# Reading an antibody interface with a YlxR domain

The target is a YlxR domain-containing protein from Bacillota.

Target sequence (residues cited without a prefix): MMQNKRVPKRTCVACRESGDKRELLRIVRTPEGEVKIDPTGKLNGRGAYVCKNKECFEKLQKTHALDKAFKMSVGSEFFEEAFKELFGEQ

Starting antibody Fv (heavy chain H: and light chain L:, each numbered sequentially): VH: QVQLVQSGAEVKKPGASVKVSCKAFGYNFEDSEMHWVRQAPGQGLEWVGWIDPESGDTRYAQKFQGRVTMTRDTSISTAYMELSRLRSDDTAVYYCARQDPGLPDAFSSWGQGTMVTVSS VL: DIQMTQSPSSVSASVGDRVTIACQASQYISNYLNWYQQRPGKAPQLLIYAASNLQSGVPSRFSGSGSGTDFTLTINSLQPEDFATYYCQQDLILPWTFGGGTKLEIK

Predicted starting complex, target first:
């Protein structure tokens, strides 16, 4: 029999506001230890959610919120690629 | 209200294994990480490891790697910690602790502790 | 591993006193520092999270300060129920680690 299909609540790790998970961007730490943006939500691994805006991503980097969420250091390389991919920055 | 209820005290001989349970009440079990922390008599607190109840993913302190296994049964909202090849210096109170995923995002709730005594 | 050094290891004080407990991290941990109180024979209880925020239900005589590597717990006007052991803990990067504890005893 199908188990409970409750959809877990999602909170932006940067601004701490709750929202529908479809309104948040998933960042994943894969089983192999790689940190990636997961726009579809289909990658395996531990997820962290952030608002789809530049302000929250900047806060994410400044506060070490991903380090906390993934329990590992998340370096500037990830953020450089994320800003380029999501917001068109060089 | 959040409550964590642990299994009762255990007395074991060196070389045996022990499995401690931690049943969760008052929140959605899969929404919060479960951590295990031990305290030897008269000593401080020592982190043992962590399980994500949703995925079953685990991480253990290096000291326990190879001797500890953390599992869960989501159908009964229960986490387990099994420690094998017990030694006398494993004598301690073992706590489960919930990491609140919101605020305060710390160990906001603790089980009552399970005393594990290892003696010949 | 991030080592947490707590001082003093014990302190004797009287009801009404002000007590300060220090905690130092071996590397930068921003404000990812929690304080716990443990009464004899009981599980620890969260007092302060993120260095300075009081947990719900904790009396205002408790306060926390610090950032980076140096942190302080202050108890103003000690009450009889405050005689316990206090632990700091970093929760930035695994393994999460605790200070060695400070036992607060009645004089």
């Amino acid at each position: 029999m199908m188990q409970n299909k409750r959809v877990p609540k999602r909170t932006c790790v940067a601004c701490r506001e709750s929202g529908d998970k479809r309104e948040l961007l998933r960042i994943v730490r894969t089983p192999e230890g790689e940190v990636k943006i997961d726009p579809t939500g289909k990658l395996n691994g531990r997820g962290a959610y952030v608002c789809k805006n530049k302000e929250c991503f900047e806060k994410l980097q400044k506060t070490h919120a991903l380090d906390k969420a993934f329990k590992m250091s998340v370096g500037s390389e990830f953020f450089e690629e994320a800003f380029k991919e999501l917001f068109g920055e060089q | 209200q959040v409550q964590l209820v642990q299994s009762g005290a255990e007395v074991k001989k060196p070389g045996a294994s022990v499995k401690v349970s931690c049943k969760a009440f008052g929140y959605n079990f899969e929404d919060s990480e479960m951590h295990w922390v031990r305290q030897a008599p008269g000593q401080g607190l020592e982190w043992v490891g962590w399980i994500d109840p949703e995925s079953g993913d685990t991480r253990y302190a290096q000291k326990f790697q190879g001797r500890v296994t953390m599992t869960r049964d989501t159908s009964i909202s229960t986490a387990y910690m099994e420690l094998s090849r017990l030694r006398s210096d494993d004598t301690a109170v073992y706590y489960c602790a919930r990491q609140d995923p919101g605020l305060p995002d710390a160990f906001s709730s603790w089980g009552q502790g399970t005393m594990v005594t290892v003696s010949s | 591993d991030i080592q947490m050094t707590q001082s003093p290891s014990s302190v004797s004080a009287s009801v009404g006193d002000r007590v300060t407990i220090a905690c130092q991290a071996s590397q930068y941990i921003s404000n990812y520092l929690n304080w716990y109180q443990q009464r004899p024979g009981k599980a620890p209880q969260l007092l302060i999270y993120a260095a300075s925020n009081l947990q719900s239900g904790v009396p205002s005589r408790f306060s926390g300060s610090g950032s980076g590597t140096d942190f302080t717990l202050t108890i103003n006007s000690l009450q009889p129920e405050d005689f316990a052991t206090y632990y700091c803990q970093q929760d930035l990067i695994l393994p999460w680690t605790f200070g060695g504890g400070t036992k607060l005893e009645i004089k």

Every structure and outcome here is a computed prediction, untested at the bench.

## The heavy-chain loops and the edge of CDR-L3

The starting design, our first template, has no reliable pose, so its contacts are unknown. Can H:N28->D/H:H35->W, both in CDR-H1, be regarded as beneficial for engaging the target? No, the pair is predicted to be detrimental, and the template stays. The mutant cannot be placed reliably either, so no contact explains the decline.

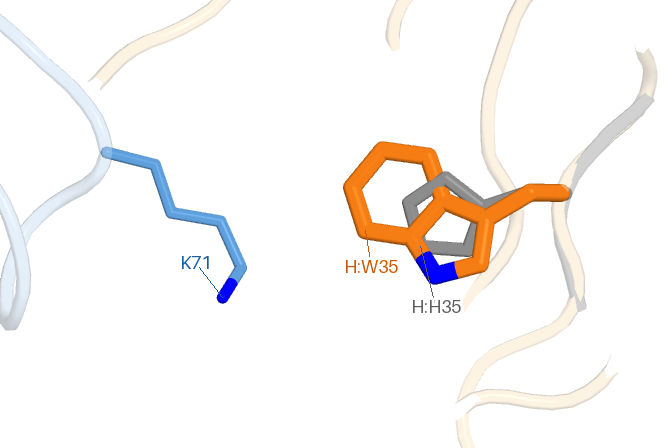
H:H35->W near target K71, with the old binder laid onto the new pose; close-ups show the old side chain in gray, the new in orange and target residues in blue. Each close-up shows one of several predicted models, with close polar atoms joined by dashes; the discussion ignores those that don't recur across predictions.

H:D57 in CDR-H2 likewise has no assignable partner. Gain, loss or no change from H:D57->E? A large predicted gain, and this mutant becomes the template. A defined pose emerges, with H:E57 forming a salt bridge to target R29. The charge is unchanged, so the extra methylene probably supplies the necessary reach.

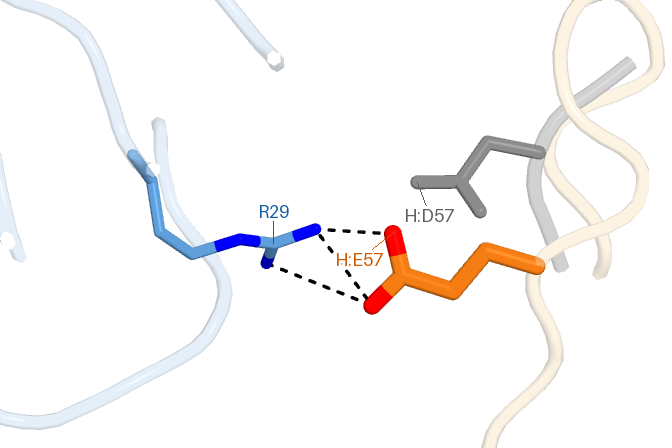
H:D57->E beside target R29.

H:R98 in CDR-H3 makes no lasting target contact, while L:L92 in CDR-L3 only grazes H64, D67 and K68. How does H:R98->E/L:L92->Q stack up against the template? Far behind in predicted binding, so it is dropped. The pose becomes uncertain. Reversing a charge at the base of CDR-H3 might disturb that loop, but either substitution could be responsible.

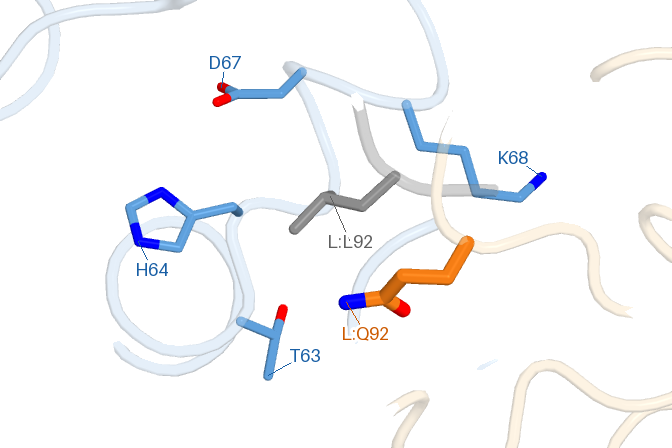
L:L92->Q with target T63, H64, D67 and K68.

In CDR-H2, H:D52 forms a salt bridge with R46, as H:E57 does with R29. Does H:D52->F/H:E57->T represent an improvement? No, the prediction is a large regression, and both acids stay. The mutant has no dependable placement, plausibly because neither phenylalanine nor threonine can balance an arginine's charge.

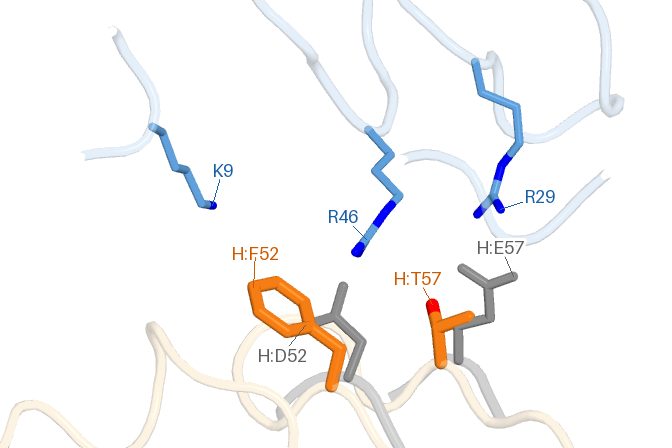
H:D52->F/H:E57->T laid onto the earlier design's pose, with target K9, R29 and R46.

## CDR-L3 along target D67 to M72

L:W96 in CDR-L3 rests against K68. What is your verdict on L:W96->Y: a help, a hindrance or neither? A help to predicted binding, giving us a new template. L:Y96 hydrogen-bonds to K71, and the pose shifts. H:Q99 also gains a hydrogen bond to K71, L:Y28 meets H64, and L:D91 trades packing against K68 for a backbone hydrogen bond to it. H:D105 loses its salt bridge with R16. Tyrosine's hydroxyl offers lysine an acceptor that tryptophan lacks, which may favor this arrangement.

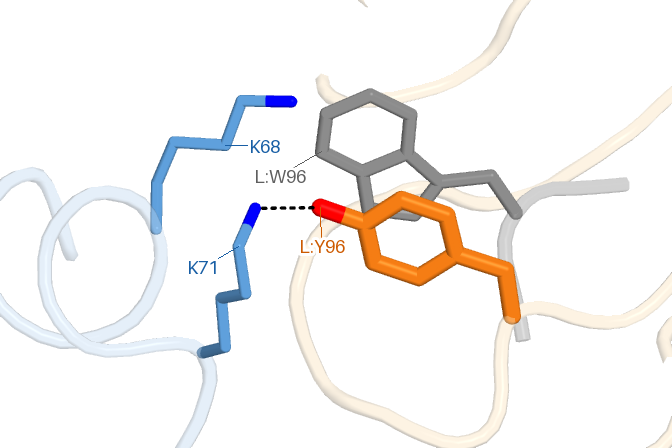
L:W96->Y with target K68 and K71.

In the same loop, L:I93 nestles against K71 and M72. Can L:I93->T be considered beneficial? No, it is predicted to be strongly detrimental, so isoleucine remains. Threonine holds no steady contact, and the binder moves. H:W50 now leans on R46, but the H:Q99 bond to K71 disappears, as does the packing of L:Y28 and L:Y32 against H64. Threonine is probably too small and polar for the surface formed by methionine and the hydrocarbon stem of lysine.

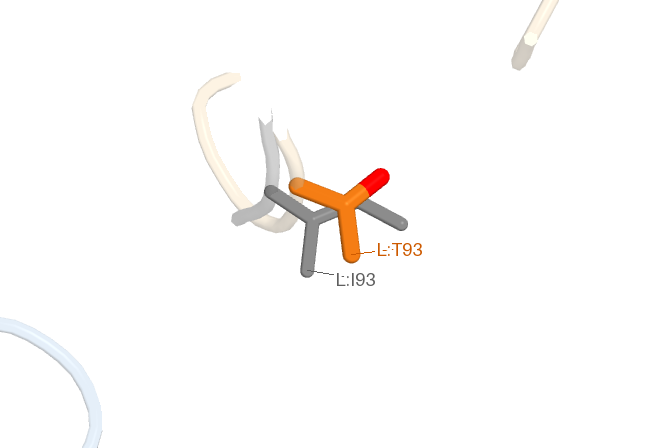
L:I93->T, with the old binder laid onto the new pose and no target residue near enough to draw.

H:R59 in CDR-H2 sits near the similarly charged R29, and L:L92 now lies against D67 and K68. Gain, loss or no change from H:R59->V/L:L92->S? A large predicted loss, and neither substitution is kept. No clear pose survives. Losing leucine's packing may outweigh any relief from repulsion, although the two effects cannot be separated.

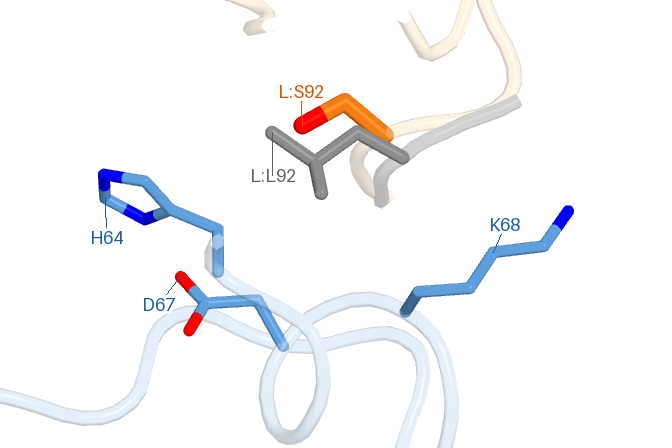
L:L92->S laid onto the earlier design's pose, with target H64, D67 and K68.

Return to L:I93, still touching K71 and M72. How does L:I93->E compare with the template? It is predicted to fall far behind and is set aside. You might expect glutamate to pair with K71, yet the mutant finds no convincing pose. As with threonine, the likely cost is the loss of nonpolar packing.

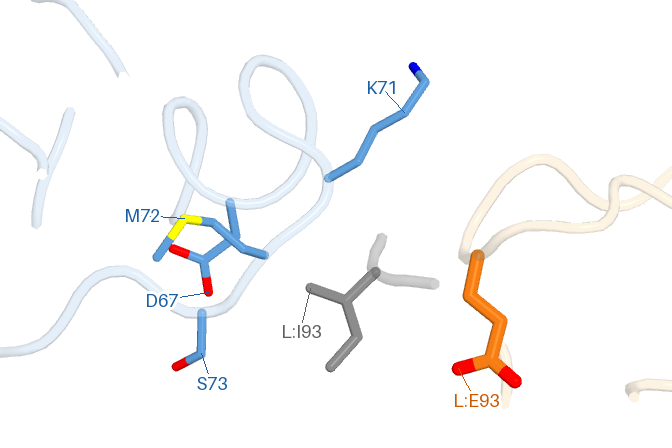
L:I93->E with target D67, K71, M72 and S73.

L:D91, also in CDR-L3, holds K68 through a salt bridge and a backbone hydrogen bond. Is L:D91->E an improvement? No, predicted binding regresses, and aspartate stays. Glutamate keeps both interactions and adds packing against K68, but H:D105 loses its backbone hydrogen bond to that lysine. Where aspartate already reaches, extra length may simply crowd a neighbor.

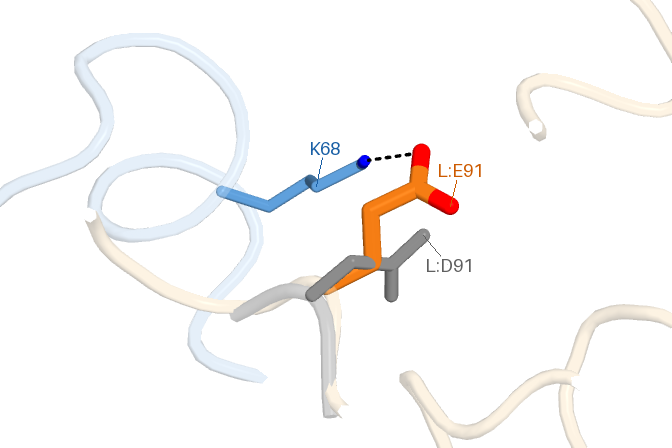
L:D91->E beside target K68.

## Around target T63, H64 and the arginines

H:P104 in CDR-H3 has no consistent partner, and L:S30 in CDR-L1 just brushes T63. Would you call H:P104->D/L:S30->N a help, a hindrance or neither? A predicted help, and both substitutions enter the template. H:D104 makes a salt bridge with R16 and a backbone hydrogen bond to K68, while H:D105 gives up its backbone bond and salt bridge to K68. L:N30 packs against T63 and hydrogen-bonds to its backbone. The new polar contacts seem to outweigh those lost, though neither substitution can take sole credit.

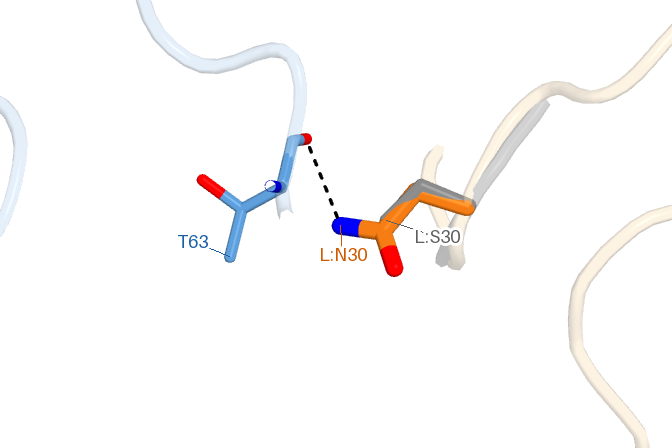
L:S30->N beside target T63.

H:R59 still faces the positive charge of R29, and L:Y96 hydrogen-bonds to K71. Can H:R59->E/L:Y96->Q be counted as beneficial? No, it is computed to be highly detrimental, and the template stands. H:E59 does form a salt bridge with R29, but L:Q96 scarcely reaches K71. In the shifted pose, H:N28 contacts R6, H:E30 pairs with K5, and H:W50 moves from K71 to R46. H:Q99 loses K71, and L:Y28 leaves H64. The new salt bridges apparently cannot make up for the loosened hold on K71, but H:E59 alone remains untested.

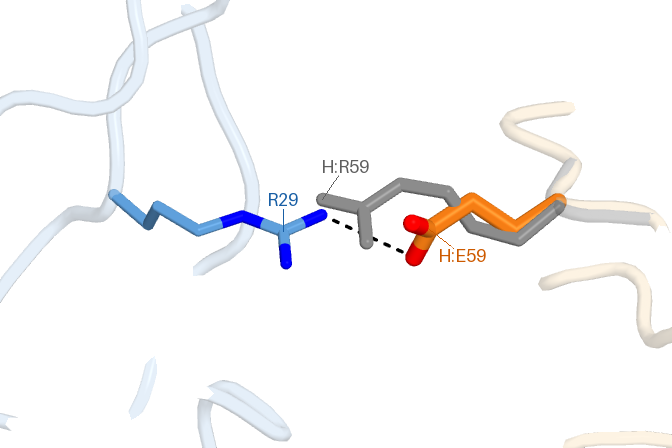
H:R59->E beside target R29, with the old binder laid onto the new pose.

L:Y28 in CDR-L1 rests on H64, and L:L92 on D67 and K68. Gain, loss or no change from L:Y28->F/L:L92->K? A predicted gain, and the mutant becomes the template. L:F28 preserves the H64 packing, while L:K92 hydrogen-bonds to H64 and lies against D67, forming a salt bridge. Two hydrogen bonds involving backbone are lost, from L:N30 to T63 and from L:D91 to K68. Lysine plausibly suits this acidic spot on a largely basic surface, though phenylalanine may contribute too.

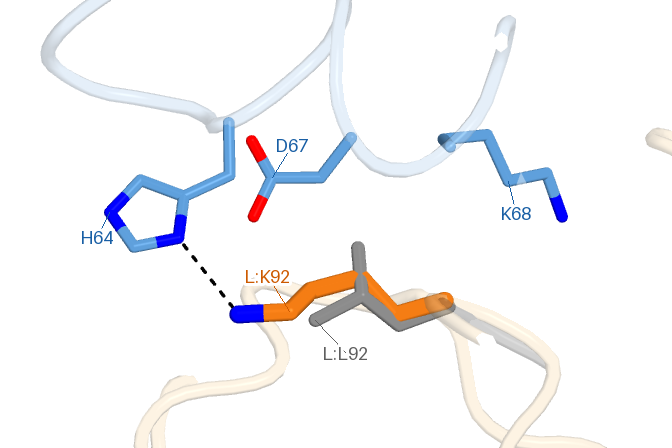
L:L92->K with target H64, D67 and K68.

## The loops around target K68 and K71

In CDR-H3, H:Q99 hydrogen-bonds to K71 and H:D105 presses against K68. Where does H:Q99->W/H:D105->A stand against the template? Far behind on predicted binding, so it is not retained. H:W99 packs against K68 instead of bonding to K71, and H:A105 makes no stable contact. Nonpolar side chains here may leave the lysine tips short of polar partners.

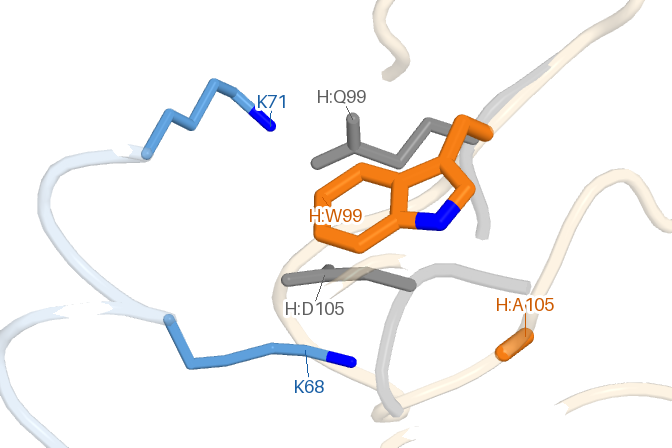
H:Q99->W/H:D105->A with target K68 and K71.

While H:D105 touches K68, L:L94 in CDR-L3 packs against K71 and shares a backbone-to-backbone hydrogen bond with it. Does H:D105->F/L:L94->I improve matters? No, modelled binding regresses sharply, and the template is unchanged. The pose is no longer well defined. A bulky ring might crowd K68, or isoleucine's branching near the backbone might strain the bond to K71, but no contacts are available to decide.

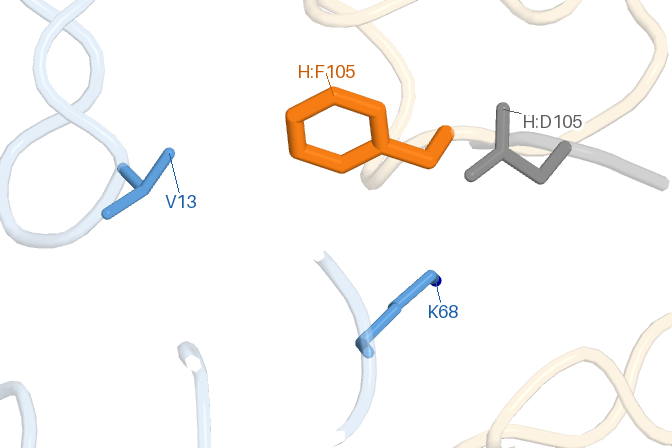
H:D105->F with target V13 and K68.

H:E33 in CDR-H1 forms salt bridges with R46 and K71, and L:I93 lies against K71 and M72. Your verdict on H:E33->D/L:I93->D: help, hindrance or neither? A major hindrance in the prediction, so neither is carried forward. H:D33 keeps both bridges, but L:D93 falls out of contact. The binder shifts, bringing H:N28 to the backbone of K9 and both H:E30 and H:D31 to R10. Meanwhile H:Q99, L:F28 and L:N30 lose K71, H64 and T63, respectively. The earlier single substitutions make the loss of L:I93 the likelier cause, without clearing H:D33.

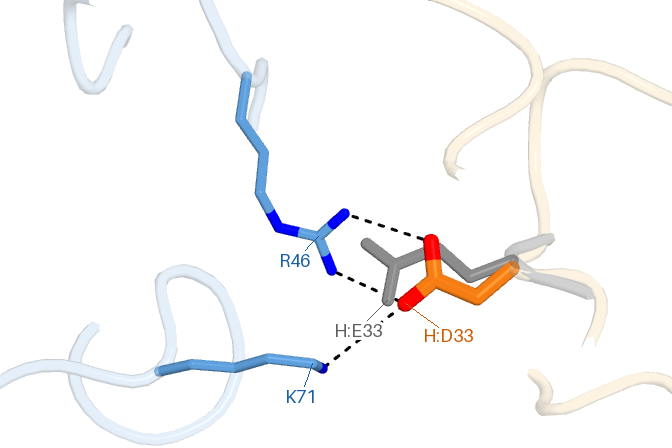
H:E33->D with target R46 and K71, the old binder laid onto the new pose.

## The whole interface

The best design of the series carries H:D57->E/H:P104->D/L:Y28->F/L:S30->N/L:L92->K/L:W96->Y. It has a confidently modelled interface and is predicted to bind far better than the start.

Its sequence: VH: QVQLVQSGAEVKKPGASVKVSCKAFGYNFEDSEMHWVRQAPGQGLEWVGWIDPESGETRYAQKFQGRVTMTRDTSISTAYMELSRLRSDDTAVYYCARQDPGLDDAFSSWGQGTMVTVSS VL: DIQMTQSPSSVSASVGDRVTIACQASQFINNYLNWYQQRPGKAPQLLIYAASNLQSGVPSRFSGSGSGTDFTLTINSLQPEDFATYYCQQDKILPYTFGGGTKLEIK

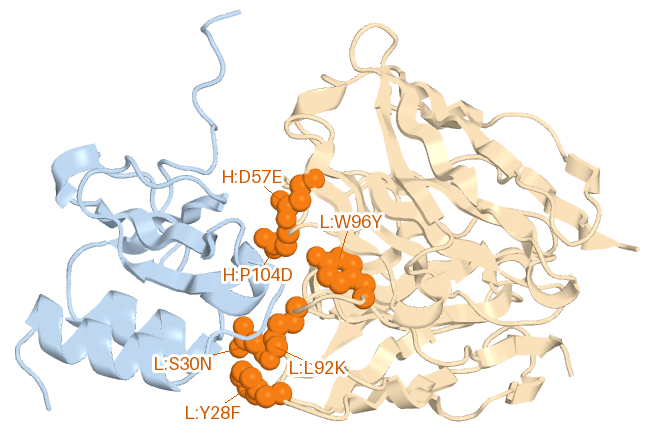
The final complex, with the target in pale blue, the binder in pale orange and side chains that differ from the start as orange spheres.

So what does this target want? The predictions favor acids of suitable length facing its basic residues: H:E57 for R29, H:E33 for R46 and K71, and the shorter L:D91 for K68, which H:D104 and H:D105 also contact.

Around K71, they favor hydrogen-bond acceptors at L:Y96 and H:Q99, together with nonpolar packing from H:W50, L:L94 and especially L:I93, which also covers M72. Along the target helix, they favor an amide at L:N30 for T63, aromatic rings at L:F28 and L:Y32 for H64, and a positive charge at L:K92 for D67. Among the retained substitutions, only H:E57 and L:Y96 have their benefit shown individually.

The predictions argue against small polar or acidic replacements for L:I93 and against lengthening L:D91. With less certainty, since the substitutions come in pairs, they also discourage removing the CDR-H2 acids or making H:Q99 and H:D105 nonpolar. An added salt bridge is unlikely to pay if the contacts around K71 and H64 are lost along the way.